# Substitutions in a minibinder against a phage tail assembly protein

The target was a phage tail assembly protein from Eubacteriales.

Target sequence: MKALNTDAVRKLYRGKYVPASEQPEINGSQIRGLSFRISLAFAAMAAVSDRETVKLLEATTHDFELLRDLECEDAFVKGFRCAMELKLPAERKGEAK

Starting binder: SHHMTFHEFFMAAVPVIDKIKAGDYKEAVKLLLEAVVIALEGMDEKKVKALLEELAEIGEKVKTKQDGVNYMLTVGTKVYNFLVNN

Structure prediction before any mutation:
Amino acid sequence: MKALNTDAVRKLYRGKYVPASEQPEINGSQIRGLSFRISLAFAAMAAVSDRETVKLLEATTHDFELLRDLECEDAFVKGFRCAMELKLPAERKGEAK
Amino acid sequence: SHHMTFHEFFMAAVPVIDKIKAGDYKEAVKLLLEAVVIALEGMDEKKVKALLEELAEIGEKVKTKQDGVNYMLTVGTKVYNFLVNN
Repeated sequence: MKALNTDAVRKLYRGKYVPASEQPEINGSQIRGLSFRISLAFAAMAAVSDRETVKLLEATTHDFELLRDLECEDAFVKGFRCAMELKLPAERKGEAK
Repeated sequence: SHHMTFHEFFMAAVPVIDKIKAGDYKEAVKLLLEAVVIALEGMDEKKVKALLEELAEIGEKVKTKQDGVNYMLTVGTKVYNFLVNN
């Protein structure tokens, strides 16, 4: 019987391992820098806009973040599936036609 | 750990927006520089201090609402370049 990484499995079960909430492994400086710069660009537009336009800017920002979160979730699922298929190719041949 | 989102950064910028709209440009610059300190947390203290001094010097020239707008755009770009290059 092969040993599993039970510590990692236990962390996953307990909600202590959430890959999507970890610091970026790549592009961290670009992500932080763009997040800050884009936020200031929206703030600059808000500073010269009426209250209705500011509400639209805020709603648009929220929708962009929601879209990004959905796309990231989709990419994560696909990446996870791809990694599993690369790890266990022989077992998949045995399961399906 | 936690990523700051567009929404979280934008909501943190609301006090700066309010000061720009009220014509209190000195306070707007002060609040914006405080946000820069937070955005650059963990970076080299000497380099951060040099950048903050540069931004403060530019901020002394903010006298109009348009200056405030341009200042926010300038700060955003300089902080981005700092993060990418360091």

All structures described here, and all gains, losses and neutral effects, were computed rather than measured.

## 1. Positions 14 and 65

With binder substitutions V to L at position 14 and K to V at position 65, interaction with the target was predicted to be favoured. In helix 1, L14 reached target E58, whereas valine had no steady contact. In helix 4, V65 largely gave up the lysine's packing against target V48. This candidate alone could not separate the two effects. It became the parent sequence, the best design so far and the basis for further substitutions.

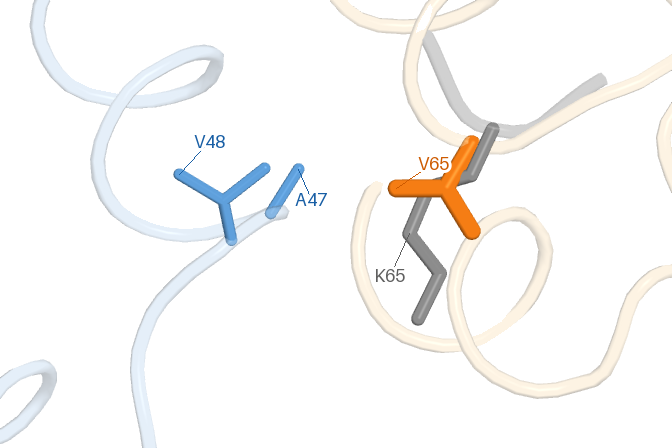
K to V at position 65, with the old side chain gray, the new one orange, and target A47 and V48 blue. Each close-up shows one of several predicted models, with close polar atoms joined by dashes; only those that persist from model to model count as bonds in the text.

## 2. Position 7

H to N at position 7 weakened predicted binding. Asparagine kept the hydrogen bond to target T61 but lost the histidine's packing against H62 and its hydrogen bond to that residue's backbone. The ring probably bridged these neighbours better than the smaller amide. H7 stayed.

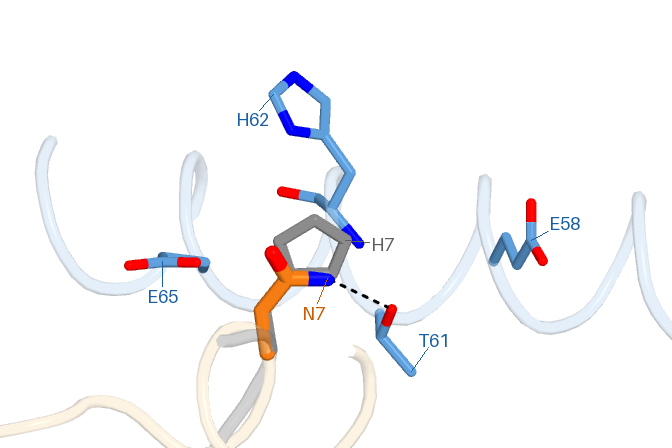
H to N at position 7, near target T61, H62 and E65.

## 3. Positions 72 and 79

M to W at position 72 and V to W at position 79 gave a much worse predicted binder, and both were dropped. M72 had rested against target A43 and A44, and V79 against F36. The candidate could not be placed reliably on the target, so its contacts were unknown. Two bulky rings may have crowded closely packed helices.

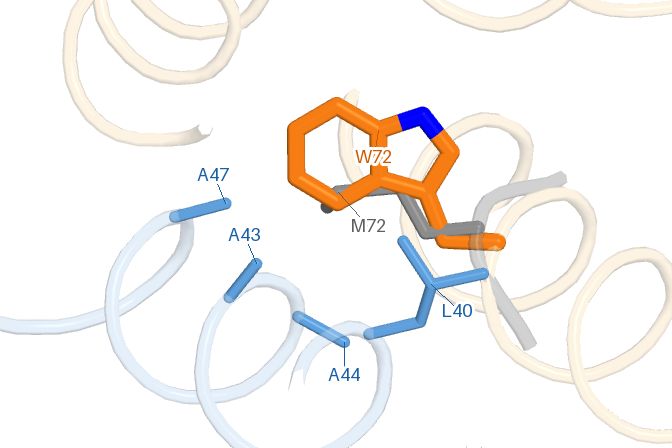
M to W at position 72, near target L40, A43, A44 and A47.

## 4. Positions 21 and 32

There was reason to expect much weaker binding from K to L at position 21 with L to R at position 32. K21 had hydrogen-bonded to the backbone of target A46 and S49, while L32 had touched target L40. No dependable bound arrangement emerged. Removing a hydrogen-bond donor or placing charge in a nonpolar contact could each have been responsible. The parent sequence stood.

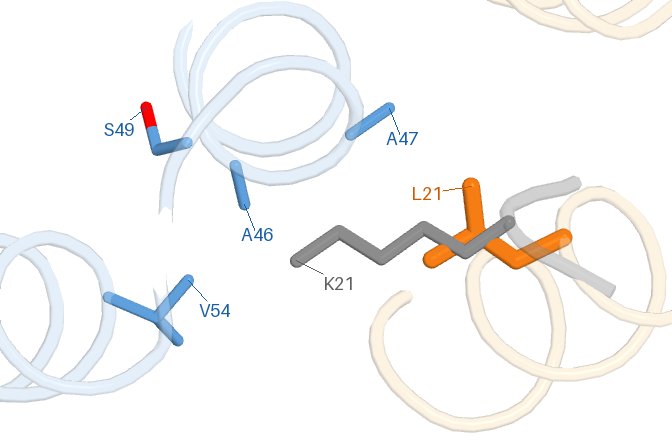
K to L at position 21, near target A46, A47 and S49.

## 5. Position 6

The candidate with F to M at position 6 was predicted to bind more strongly than the parent sequence. Methionine retained contact with target S35, I38, F42, T61 and F64, added packing against S39 and no longer touched E65. Its flexible chain may have fitted this partly hydrophobic patch better than a rigid ring. M6 was carried forward.

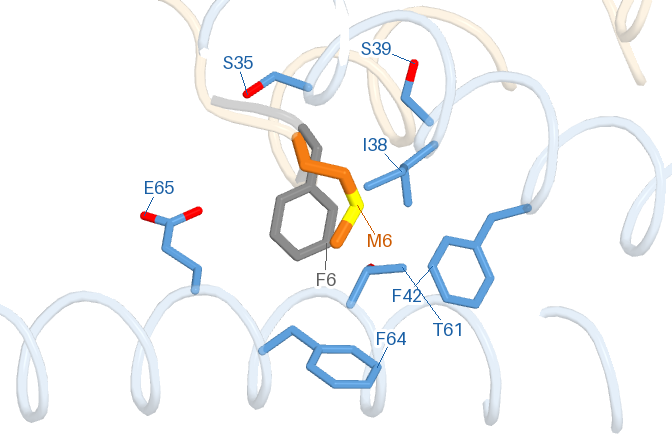
F to M at position 6, among target S35, I38, S39, F42, T61 and F64.

## 6. Positions 10 and 14

With F to V at position 10 and L to F at position 14, the modelled interaction was strongly disfavoured. F10 had spanned target S39, F42, A43, A46, L57, E58 and T61, whereas valine only grazed S39. F14 scarcely reached target E58, where leucine had packed. An underfilled interface was a plausible cause, and neither substitution was kept.

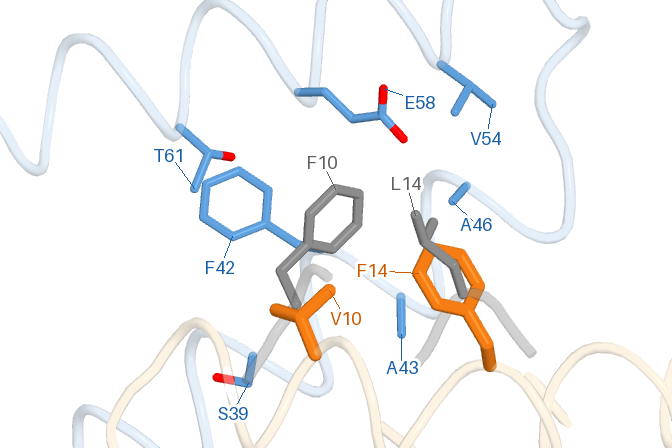
F to V at position 10 and L to F at position 14, near target S39, F42 and E58.

## 7. Positions 41 and 83

E to L at position 41 with L to P at position 83 weakened computed binding. The backbone hydrogen bonds linking binder E41 to target R32 and binder L83 to target S29 disappeared, as did L83's packing against R32. Proline may also have distorted the end of helix 4. Both were discarded.

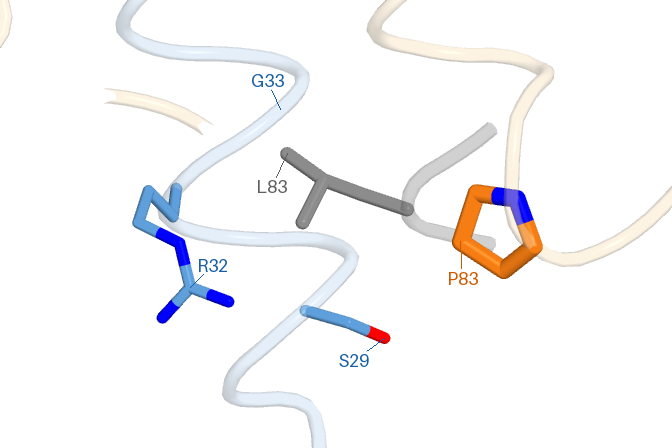
L to P at position 83, near target S29, R32 and G33.

## 8. Positions 5 and 80

T to Q at position 5 and Y to N at position 80 made a far poorer predicted binder, which was set aside. Q5 still touched target E65 but lost the threonine's hydrogen bond. N80 still met target G33, L34 and R37, even adding a hydrogen bond to the L34 backbone, but probably covered them less fully than an aromatic ring.

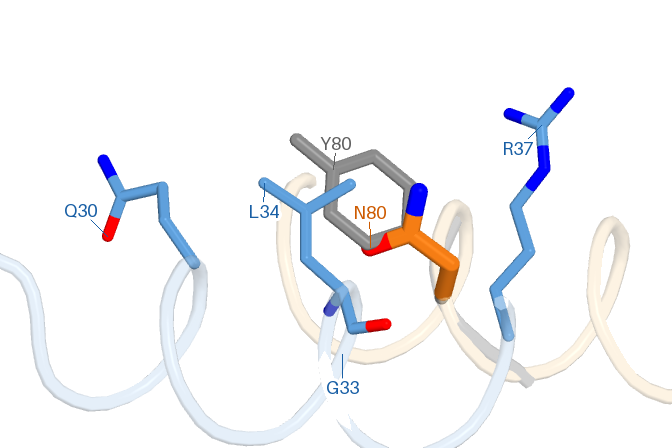
Y to N at position 80, near target G33, L34 and R37.

## 9. Position 3

H to Y at position 3 was expected to make binding neither appreciably stronger nor weaker. This loop residue exchanged a hydrogen bond to target Q23 for one to R32 and extended its packing to P24 and R32. The extra contacts brought no evident benefit, so H3 remained.

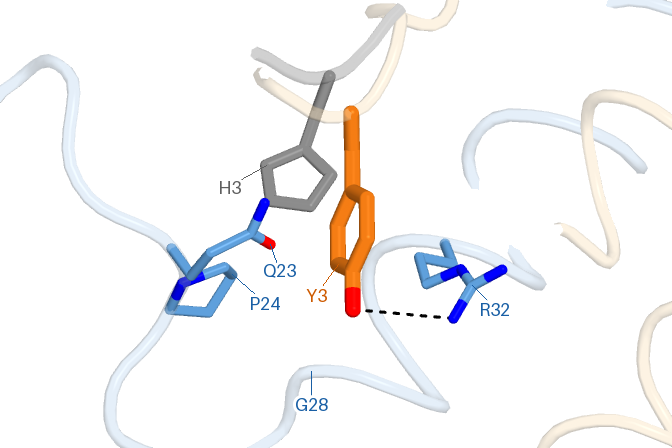
H to Y at position 3, near target Q23, P24 and R32.

## 10. Position 65

The candidate with V to K at position 65 was modelled as binding about as strongly as the parent sequence, which kept V65. Lysine restored packing against target V48, which valine only brushed. This neutral reversal suggested that L14 had supplied the first candidate's gain.

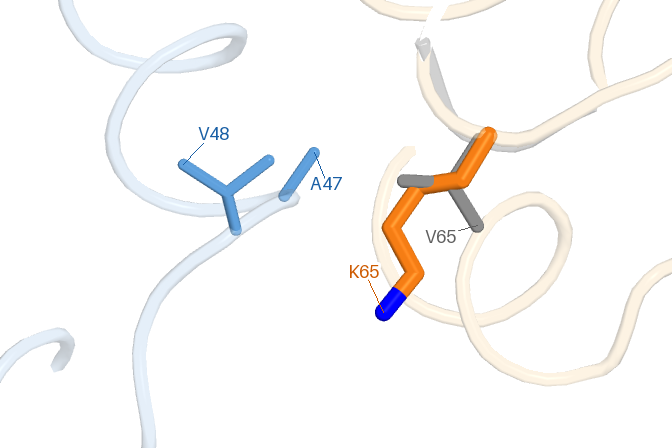
V to K at position 65, beside target A47 and V48.

## 11. Positions 5 and 6

With T to R at position 5 and M to T at position 6, interaction was predicted to be disfavoured. R5 replaced a hydrogen bond to target E65 with salt bridges to E65 and D69, but approached the target's positive R68. T6 gained hydrogen bonds while losing contact with target T61 and F64. The new polar bonds apparently did not offset the repulsion or lost packing. Neither was adopted.

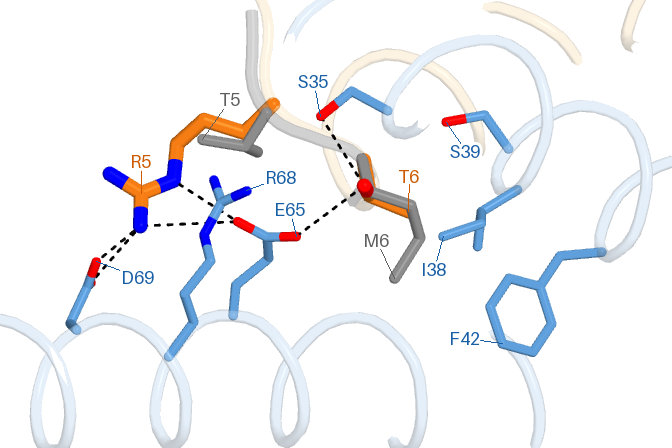
T to R at position 5 and M to T at position 6, near target S35, E65, R68 and D69.

## 12. Positions 3 and 76

H to V at position 3 with G to W at position 76 greatly weakened predicted binding. V3 lost the hydrogen bond to target Q23. W76 packed against target R37 and L40, which glycine had hardly contacted, but binder L32 and L73 lost target L40 and A41, respectively. The large ring may have wedged the helices apart. The parent sequence was retained.

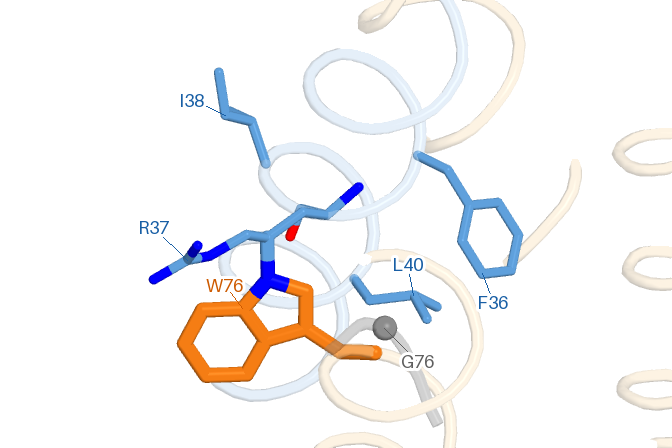
G to W at position 76, near target F36, R37 and L40.

## 13. Position 8

E to Y at position 8 yielded a worse predicted binder, so E8 stayed. Glutamate had sat near the similarly charged target E65, and tyrosine made only glancing contact there. Removing that repulsion might have seemed helpful, and the contacts did not explain the decline.

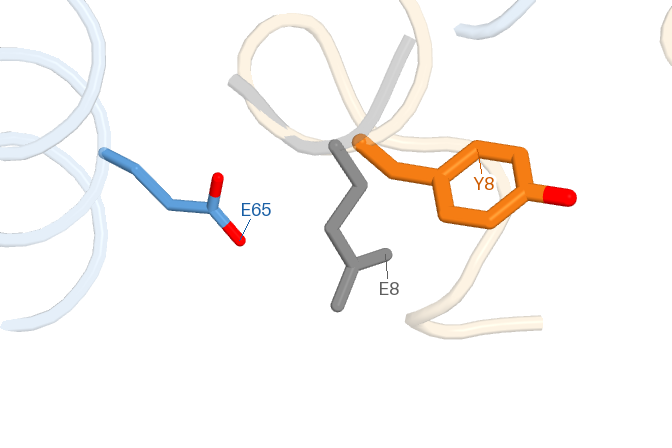
E to Y at position 8, beside target E65.

## 14. Positions 17 and 72

There was reason to expect stronger binding from I to V at position 17 with M to L at position 72. Their target partners were unchanged: A43, A46 and A47 for V17, and A43 and A44 for L72. More compact side chains may have suited this alanine-rich face, although neither substitution was tested alone. Both entered the parent sequence.

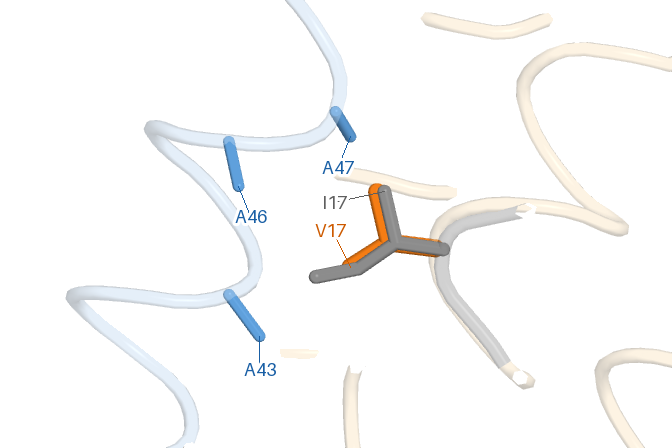
I to V at position 17, facing target A43, A46 and A47.

## 15. Position 25

The candidate with Y to F at position 25 roughly matched the parent sequence in predicted binding. Neither residue at this helix 2 position contacted the target steadily, so the hydroxyl probably mattered little. Y25 was kept.

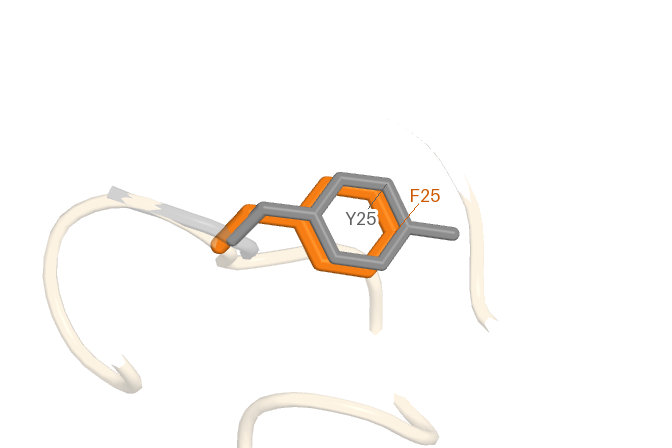
Y to F at position 25, with no target residue near enough to draw.

## 16. Positions 10 and 72

With F to D at position 10 and L to A at position 72, the computed interaction was heavily disfavoured. D10 lost the ring's extensive packing and brought negative charge near target E65. A72 only skimmed target L40 and A44, whereas leucine had covered A43 and A44. Stripping nonpolar surface from two helices probably undermined the interface. Both were rejected.

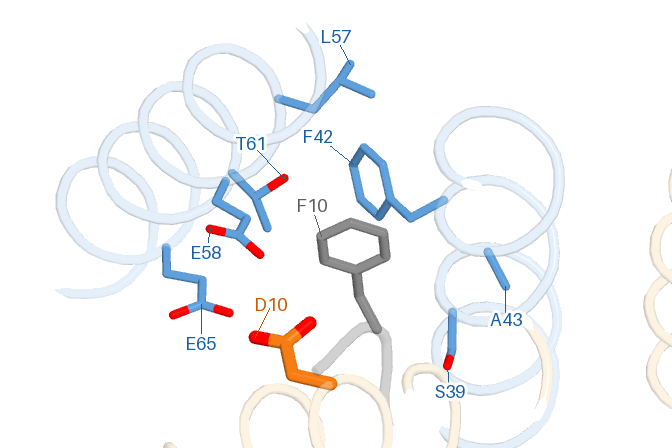
F to D at position 10, near target F42, L57, E58 and E65.

## 17. Position 10

F to W at position 10 weakened predicted binding. Tryptophan kept most of the phenylalanine's partners and hydrogen-bonded to target T61, but lost A46. Nearby, binder M6 lost packing against target S39 and F64, and binder H7 against T61. The larger ring seemed to displace its neighbours, and F10 was retained.

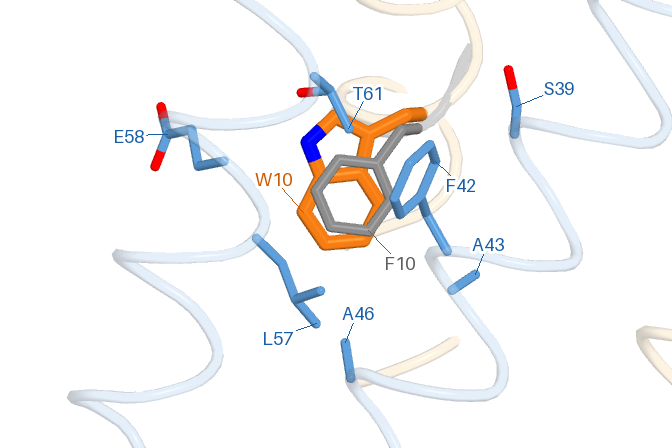
F to W at position 10, among target S39, F42, A46, L57 and T61.

## The best design and what the target favoured

Candidate 14 ranked highest, with predicted binding far better than that of the starting binder. It carried M6, L14, V17, V65 and L72.

Final sequence: SHHMTMHEFFMAALPVVDKIKAGDYKEAVKLLLEAVVIALEGMDEKKVKALLEELAEIGEKVKTVQDGVNYLLTVGTKVYNFLVNN

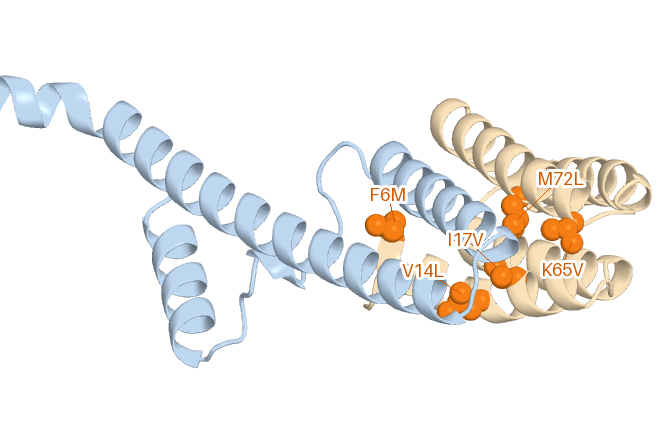
The final complex, with the target pale blue, the binder pale orange and side chains that differ from the start as orange spheres.

The predictions favoured nonpolar side chains of well-matched size. On binder helix 1, these were flexible M6 against target I38, F42 and F64, aromatic F10 between target F42 and L57, and probably L14 beside target E58. Compact V17 and L72 together suited the target's alanine-rich face, while position 65 accepted valine or lysine.

Around this core, the predictions favoured binder H7 bonding to target T61 and H62, and E8 for reasons that remained unclear. Paired substitutions gave less direct support for keeping the binder's hydrogen bonds at T5, K21, E41 and L83, its packing at L32, V79 and Y80, and the small G76.

They argued against tryptophan at position 10 and, again from pairs, against tryptophans on helix 4, small or charged replacements in the core, and proline at position 83. Extra hydrogen bonds or salt bridges did not improve predicted binding when existing packing was lost.